# Mutational analysis of a nanobody designed against a putative Microviridae VP5

The target is a putative VP5 protein from the Microviridae, a family of small DNA bacteriophages, and the sequence used may be just one domain of it. The site spans one face of a helix, neighbouring strands and adjoining loops. The binder is a 123-residue nanobody.

Target sequence: MIINVYSIRDACVGFGNPFVQPNDDVALRTMRSLLIDPQSEFSRSPKDYSIWRVGTFDTDTGIIDSVIPEMLSRGECNG

Starting nanobody: QVQLVESGGGLVQAGGSLRLSCAASGRTVSSLLMAWFRQAPGKEREFVAAVYLGGGTSYADSVKGRFTISRDNAKNTVFLQMNSLKPEDTAVYYCAANTSPLGSALEEEFGYWGQGTQVTVSS

Structure prediction before any mutation:
Amino acid sequence: MIINVYSIRDACVGFGNPFVQPNDDVALRTMRSLLIDPQSEFSRSPKDYSIWRVGTFDTDTGIIDSVIPEMLSRGECNG
Amino acid sequence: QVQLVESGGGLVQAGGSLRLSCAASGRTVSSLLMAWFRQAPGKEREFVAAVYLGGGTSYADSVKGRFTISRDNAKNTVFLQMNSLKPEDTAVYYCAANTSPLGSALEEEFGYWGQGTQVTVSS
């Protein structure tokens, strides 16, 4: 099974640890929930973060294929 | 700690419907990646459906269009509505939870499991 690999990019720091989710819609909805959740680190400076699709992962073979990272939502570093 | 209790299984004729429930305690279901898995006799346990933190869902190809996962935050419960049931859907259905906020629906990532509820679909 092929699933997507994402990373949340802090505009001031860079790309965070990669994680997998089944598609862009799920990834975007998860990101939006984390940006507004008071218990989430991402809600404290939500404009700093963007989510990017960076590859695929085959759960049968363990093969990771990279892609040119594609930004799904915009972030900005405001210092 | 998360505790999960499934209910709603039973015997149903092919073409019929059942609704499974998974009552959670310890954490709110909106803060969890919740999923249903099933295991037929002599087969490996397989993914059925998941609802992610933001409300996004994913389904196994074999159940798309027939099954719907949903959650009710007021009851702290996740449901699996199963329509157009087939004998091939016969299995023990398990509710599972993953506490990682960026987690995936890979079986190995689920640390919390219910006891399972039997679903039997007769021809």

Residues are numbered sequentially along each chain, not by an antibody scheme. At the outset, the binder's CDR2 rests Y52 against target P22 and V26, and S58 against target P22. In CDR3, L102 lies against target I8, F19 and L34, and S104 against target V20.

All structures and outcomes here come from computation, and none has been measured at the bench. Each mutant is built on the best design so far, called the current lead, and compared with it.

## L33P

Binder L33, in CDR1, has no persistent contact with the target. When the L33P mutant is set against the starting design, its predicted binding is superior, and it becomes the current lead.

Proline makes no lasting contact either, but binder L53 now packs against target T30 and hydrogen-bonds to it through the backbone. The benefit therefore seems indirect: proline restricts the backbone and may help position the adjacent CDR2.

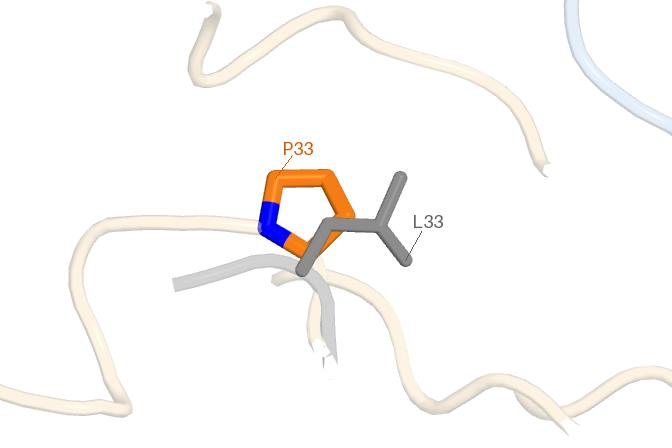
L33P, with no target residue near enough to draw; in all close-ups the old side chain is gray, the new one orange and target residues blue. Dashes in these pictures mark polar contacts in a single prediction; the text counts only contacts that most of the models share.

## L102F and E109L

Binder L102 occupies the hydrophobic patch of target I8, F19 and L34, while E109 only grazes target V20. The mutant carrying L102F and E109L is expected to bind far less tightly than the current lead.

No reliable pose emerges, and both mutations are discarded. A rigid phenyl ring may fit the patch poorly, although removing the charge at 109 could also contribute.

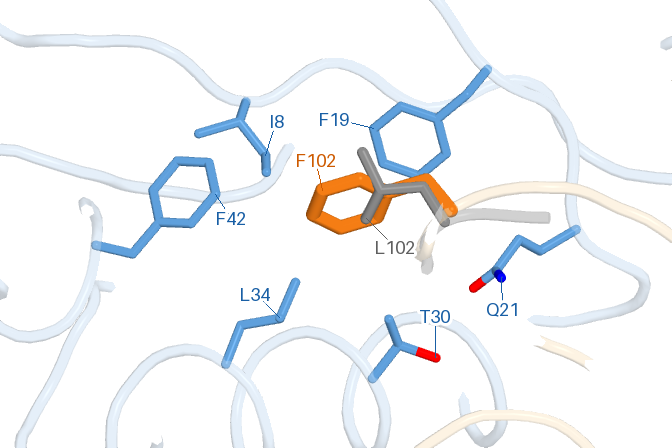
L102F beside target I8, F19, L34 and F42.

## P101A

Binder P101, in CDR3, brushes target Q21, T30 and L34. Given P101A, predicted binding stays about level.

Alanine makes the same marginal contacts, suggesting that the proline ring contributes little here. The current lead keeps P101.

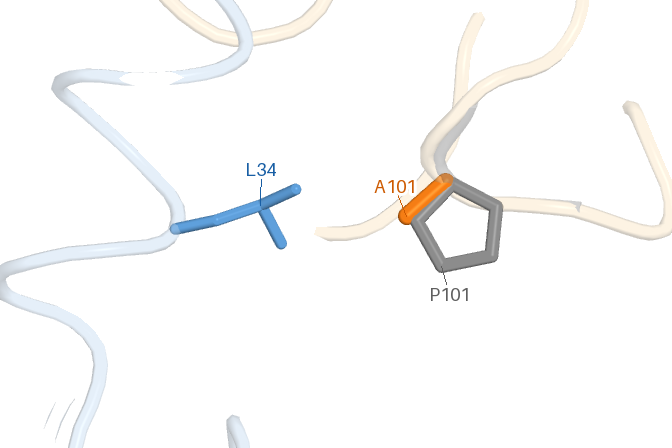
P101A beside target L34.

## L53P and G56D

Binder L53 packs against target T30 and L34 and hydrogen-bonds to T30 through its backbone; G56 skims target V26 and R29. Grafting L53P and G56D onto the current lead greatly loosens its predicted grip.

The mutant cannot be placed with confidence and is dropped. Proline lacks an amide hydrogen and could disturb the backbone bonding, while aspartate may crowd the helix despite the nearby positive charge of target R29.

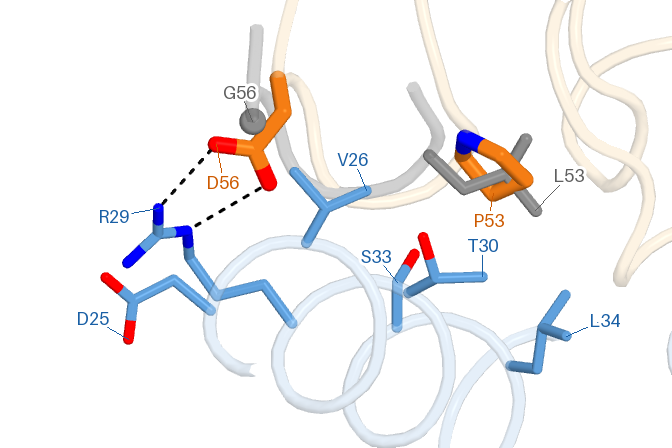
L53P and G56D beside target V26, R29, T30 and L34.

## L53S and L102P

These mutations replace two binder leucines, L53 against target T30 and L34, and L102 against target I8, F19 and L34. Compared with the current lead, the mutant's computed binding is far inferior.

It has no dependable pose and is not kept. Both substitutions remove hydrophobic bulk around target L34, a plausible cause, though their shares cannot be separated.

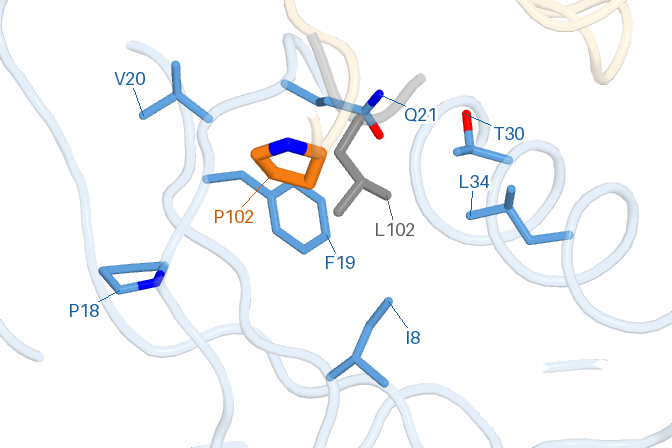
L102P, overlaid on the earlier design's pose, beside target I8, F19 and L34.

## S58E and L102A

Binder S58 lies against target P22, and L102 covers target I8, F19 and L34. With S58E and L102A, the nanobody is predicted to bind much more weakly than the current lead.

Its position on the target is unresolved, and the pair is set aside. Alanine is probably too short to span the patch, and glutamate would bring a charge next to a nonpolar proline ring.

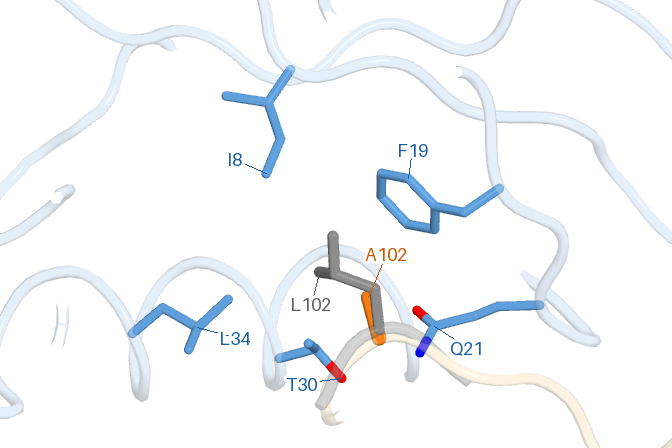
L102A, overlaid on the earlier design's pose, beside target I8, F19 and L34.

## G56N and L102M

Binder G56 sits at the edge of target V26 and R29, and L102 again starts against target I8, F19 and L34. Given G56N and L102M, modelled binding drops sharply.

No convincing pose is found, so the current lead stands. Methionine is hydrophobic and close to leucine in size, which suggests that either leucine's branched shape or the absence of a side chain at 56 matters.

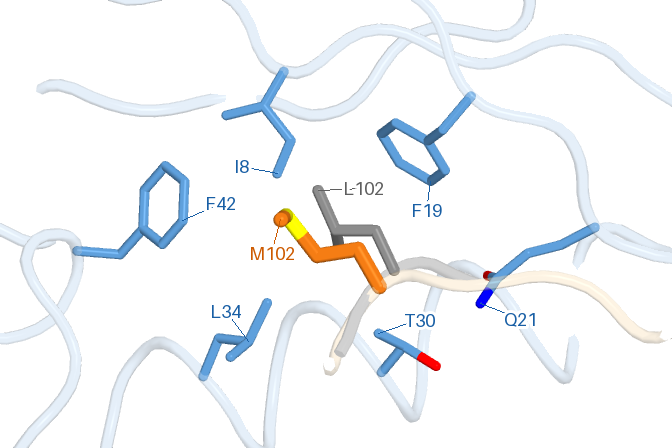
L102M, overlaid on the earlier design's pose, beside target I8, F19, L34 and F42.

## S104G and L106I

In CDR3, binder S104 rests on target V20, and L106 on target I3 and T59. Introducing S104G and L106I improves the predicted grip, and both are carried forward.

G104 forms a backbone-to-backbone hydrogen bond with target V20, while I106 keeps the leucine's partners and adds target F57. Glycine may let the loop approach the strand more closely, and isoleucine's branching may suit the nonpolar surface. Neither mutation is tested alone, so the credit belongs to the pair.

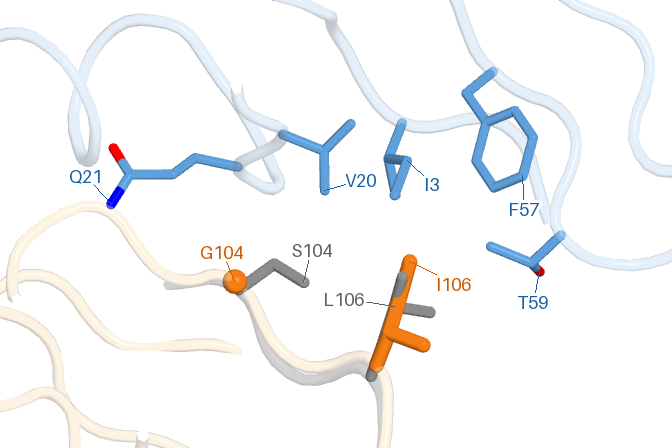
S104G and L106I beside target I3, V20, F57 and T59.

## T28S and E108S

Neither binder T28, in CDR1, nor E108, in CDR3, touches the target consistently. Set against the current lead, the mutant with T28S and E108S is essentially indistinguishable in predicted binding.

Both serines also stay out of contact, which probably explains the tolerance. This mutant is not adopted.

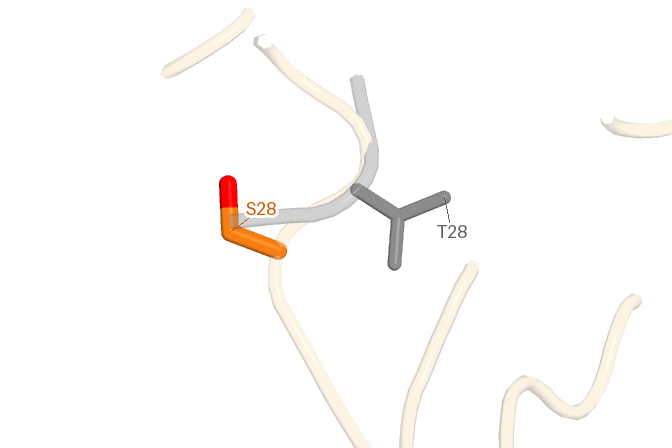
T28S, with no target residue near enough to draw.

## Y52W and G104V

Binder Y52 lies across target P22 and V26, and G104 pairs with the backbone of target V20. The mutant with Y52W and G104V is expected to bind far less tightly than the current lead.

It yields no trustworthy pose and is discarded. Tryptophan may be a poor match for the tyrosine's place, or valine may hold the loop away from the strand.

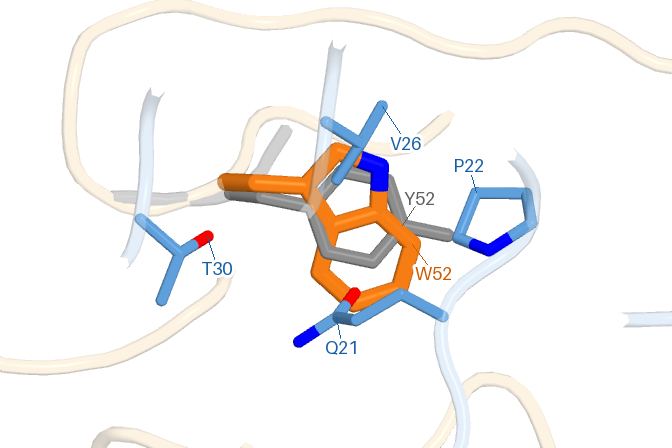
Y52W beside target Q21, P22, V26 and T30.

## T28S and A105P

Binder T28 and A105 both lack a stable contact with the target. Given T28S and A105P, predicted binding rises, and this mutant becomes the current lead.

P105 packs against target I3 and binder I106 gains target V20, although binder L53 loses backbone hydrogen bonding to target T30. Proline may both add nonpolar surface and stiffen CDR3. Since S28 remains out of contact, A105P is the likelier cause, but it is not isolated.

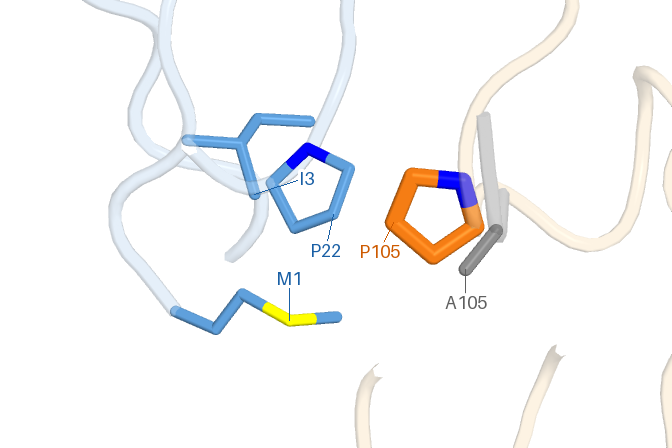
A105P beside target M1, I3 and P22.

## T57I and L102Y

Binder T57 only grazes target V26, whereas L102 packs against target I8, F19 and L34. Grafting T57I and L102Y onto the current lead loosens its predicted grip, and neither is retained.

I57 remains marginal, and Y102 keeps target F19 and L34 but loses I8. Binder L53 gains target S33, while G54 loses its backbone hydrogen bond to target R29. An aromatic ring can thus be accommodated at 102, but it apparently covers the patch less well and may shift CDR2.

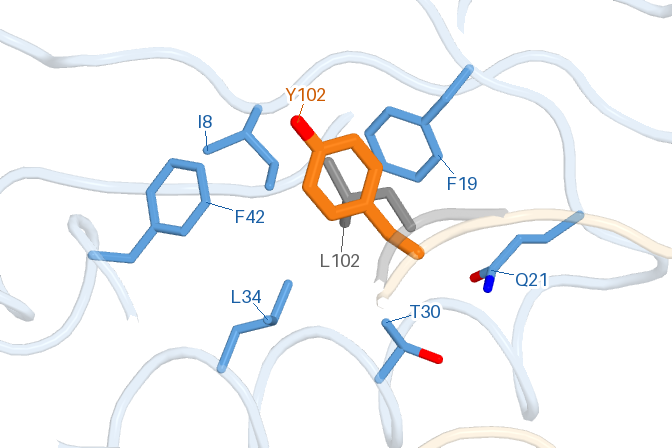
L102Y beside target I8, F19, L34 and F42.

## S31W and G54P

Binder S31 has no regular partner on the target, and the backbone of G54 hydrogen-bonds to target R29. Against the current lead, computed binding with S31W and G54P is far inferior, and the mutant is dropped.

W31 reaches target S33 and D37, and P54 packs against R29 without the hydrogen bond. Target L34 gains contact with binder P101 but loses binder L53. The new packing seems not to compensate for disturbing CDR2's fit along the helix.

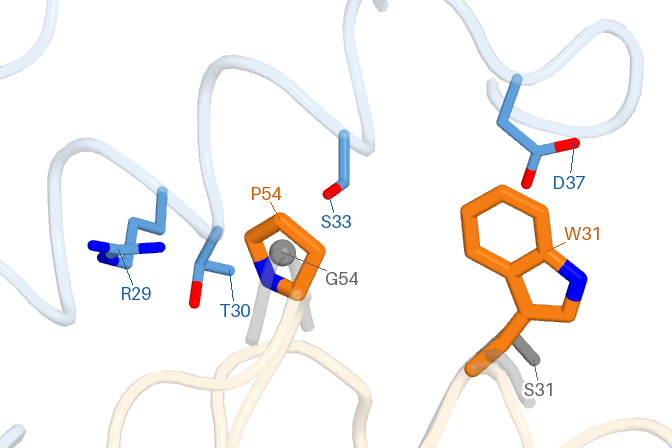
S31W and G54P beside target R29, T30, S33 and D37.

## L53F and S58A

Binder L53 rests on target T30 and L34, and S58 on target P22. With L53F and S58A, the nanobody is predicted to bind less tightly, so the current lead is unchanged.

F53 keeps the leucine's partners, extends to target S33 and D37, and restores backbone hydrogen bonding to T30. A58 still meets target P22, and binder P105 gains target V20, Q21 and P22. Binder G54 loses its bond to target R29, as in the two preceding mutants. That loss may matter, but the contacts do not fully explain the result.

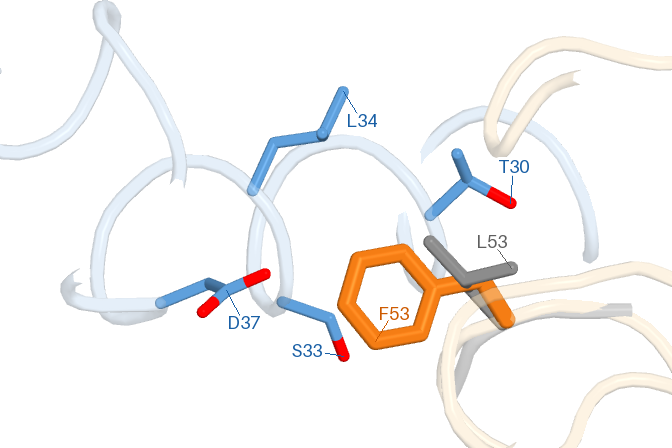
L53F beside target T30, S33, L34 and D37.

## S58V and P105F

Binder S58 touches target P22, and P105 sits on target I3. Given S58V and P105F, modelled binding drops steeply, and both are discarded.

V58 stays on target P22, but F105 exchanges target I3 for M1 and P22, and binder I106 loses target V20, F57 and T59. The larger ring probably displaces this stretch of CDR3, though valine may contribute.

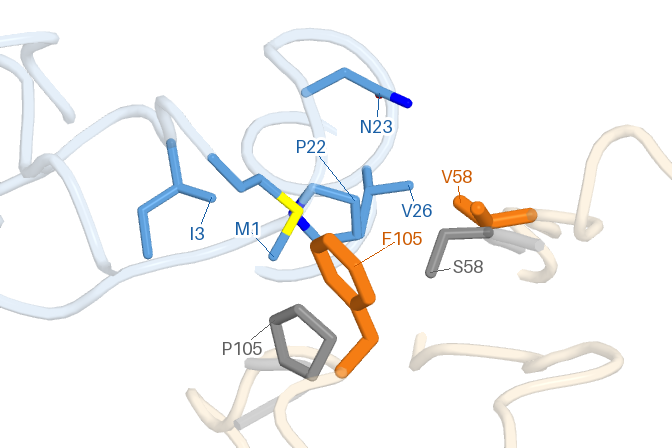
S58V and P105F beside target M1, I3, P22 and V26.

## Y52V and G55V

Binder Y52 covers target P22 and V26, while G55 brushes target R29. Introducing Y52V and G55V greatly weakens the predicted grip of the current lead.

The mutant has no well-defined pose and is not kept. Valine at 52 offers much less surface than tyrosine, and at 55 it may strain a turn that glycine permits.

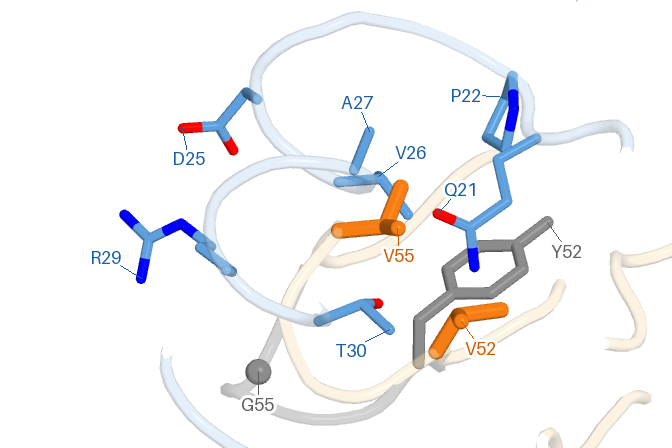
Y52V and G55V, overlaid on the earlier design's pose, beside target P22, V26, R29 and T30.

## The design with T28S, L33P, S104G, A105P and L106I

The best design overall carries these five mutations. It is predicted to bind far better than the starting nanobody, with moderate confidence in the modelled interface.

Final sequence: QVQLVESGGGLVQAGGSLRLSCAASGRSVSSLPMAWFRQAPGKEREFVAAVYLGGGTSYADSVKGRFTISRDNAKNTVFLQMNSLKPEDTAVYYCAANTSPLGGPIEEEFGYWGQGTQVTVSS

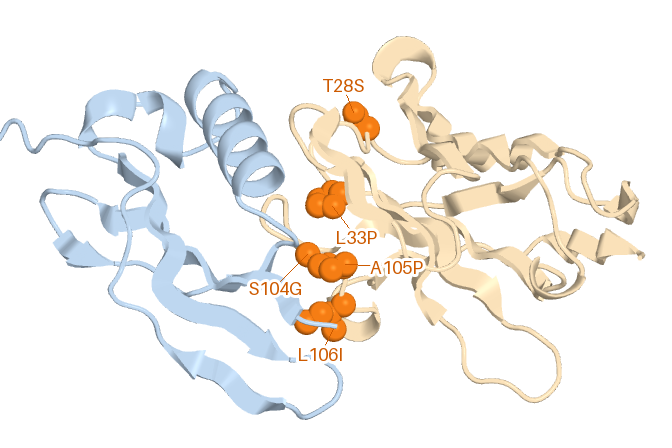
The whole final complex, with the target pale blue, the binder pale orange and side chains that differ from the start shown as orange spheres.

## What the target asks of a binder

The predictions favor closely fitted nonpolar side chains supported by backbone hydrogen bonds. In CDR3, they favor leucine at binder position 102, against target I8, F19 and L34. Every mutant replacing it fares worse, although each carries a second mutation. Binder G103 and G104 let the backbone bond to target Q21 and V20, and compact hydrophobic residues follow: P105 on target I3, and I106 on target I3, V20, F57 and T59.

In CDR2, the predictions favor tyrosine at binder position 52 over target P22 and V26, leucine at 53 on target T30 and L34, glycine at 54 bonded to target R29, and serine at 58 beside target P22. Proline at binder position 33 appears to help indirectly, while positions 28, 101 and 108 tolerate the small residues tried.

With the caution that the evidence comes from paired mutations, the predictions argue against replacing binder glycines 54 to 56 or 104, changing the size of residue 52, or placing aromatic rings at 53, 102 or 105. Added contacts do not appear to pay when they come at the expense of the existing fit.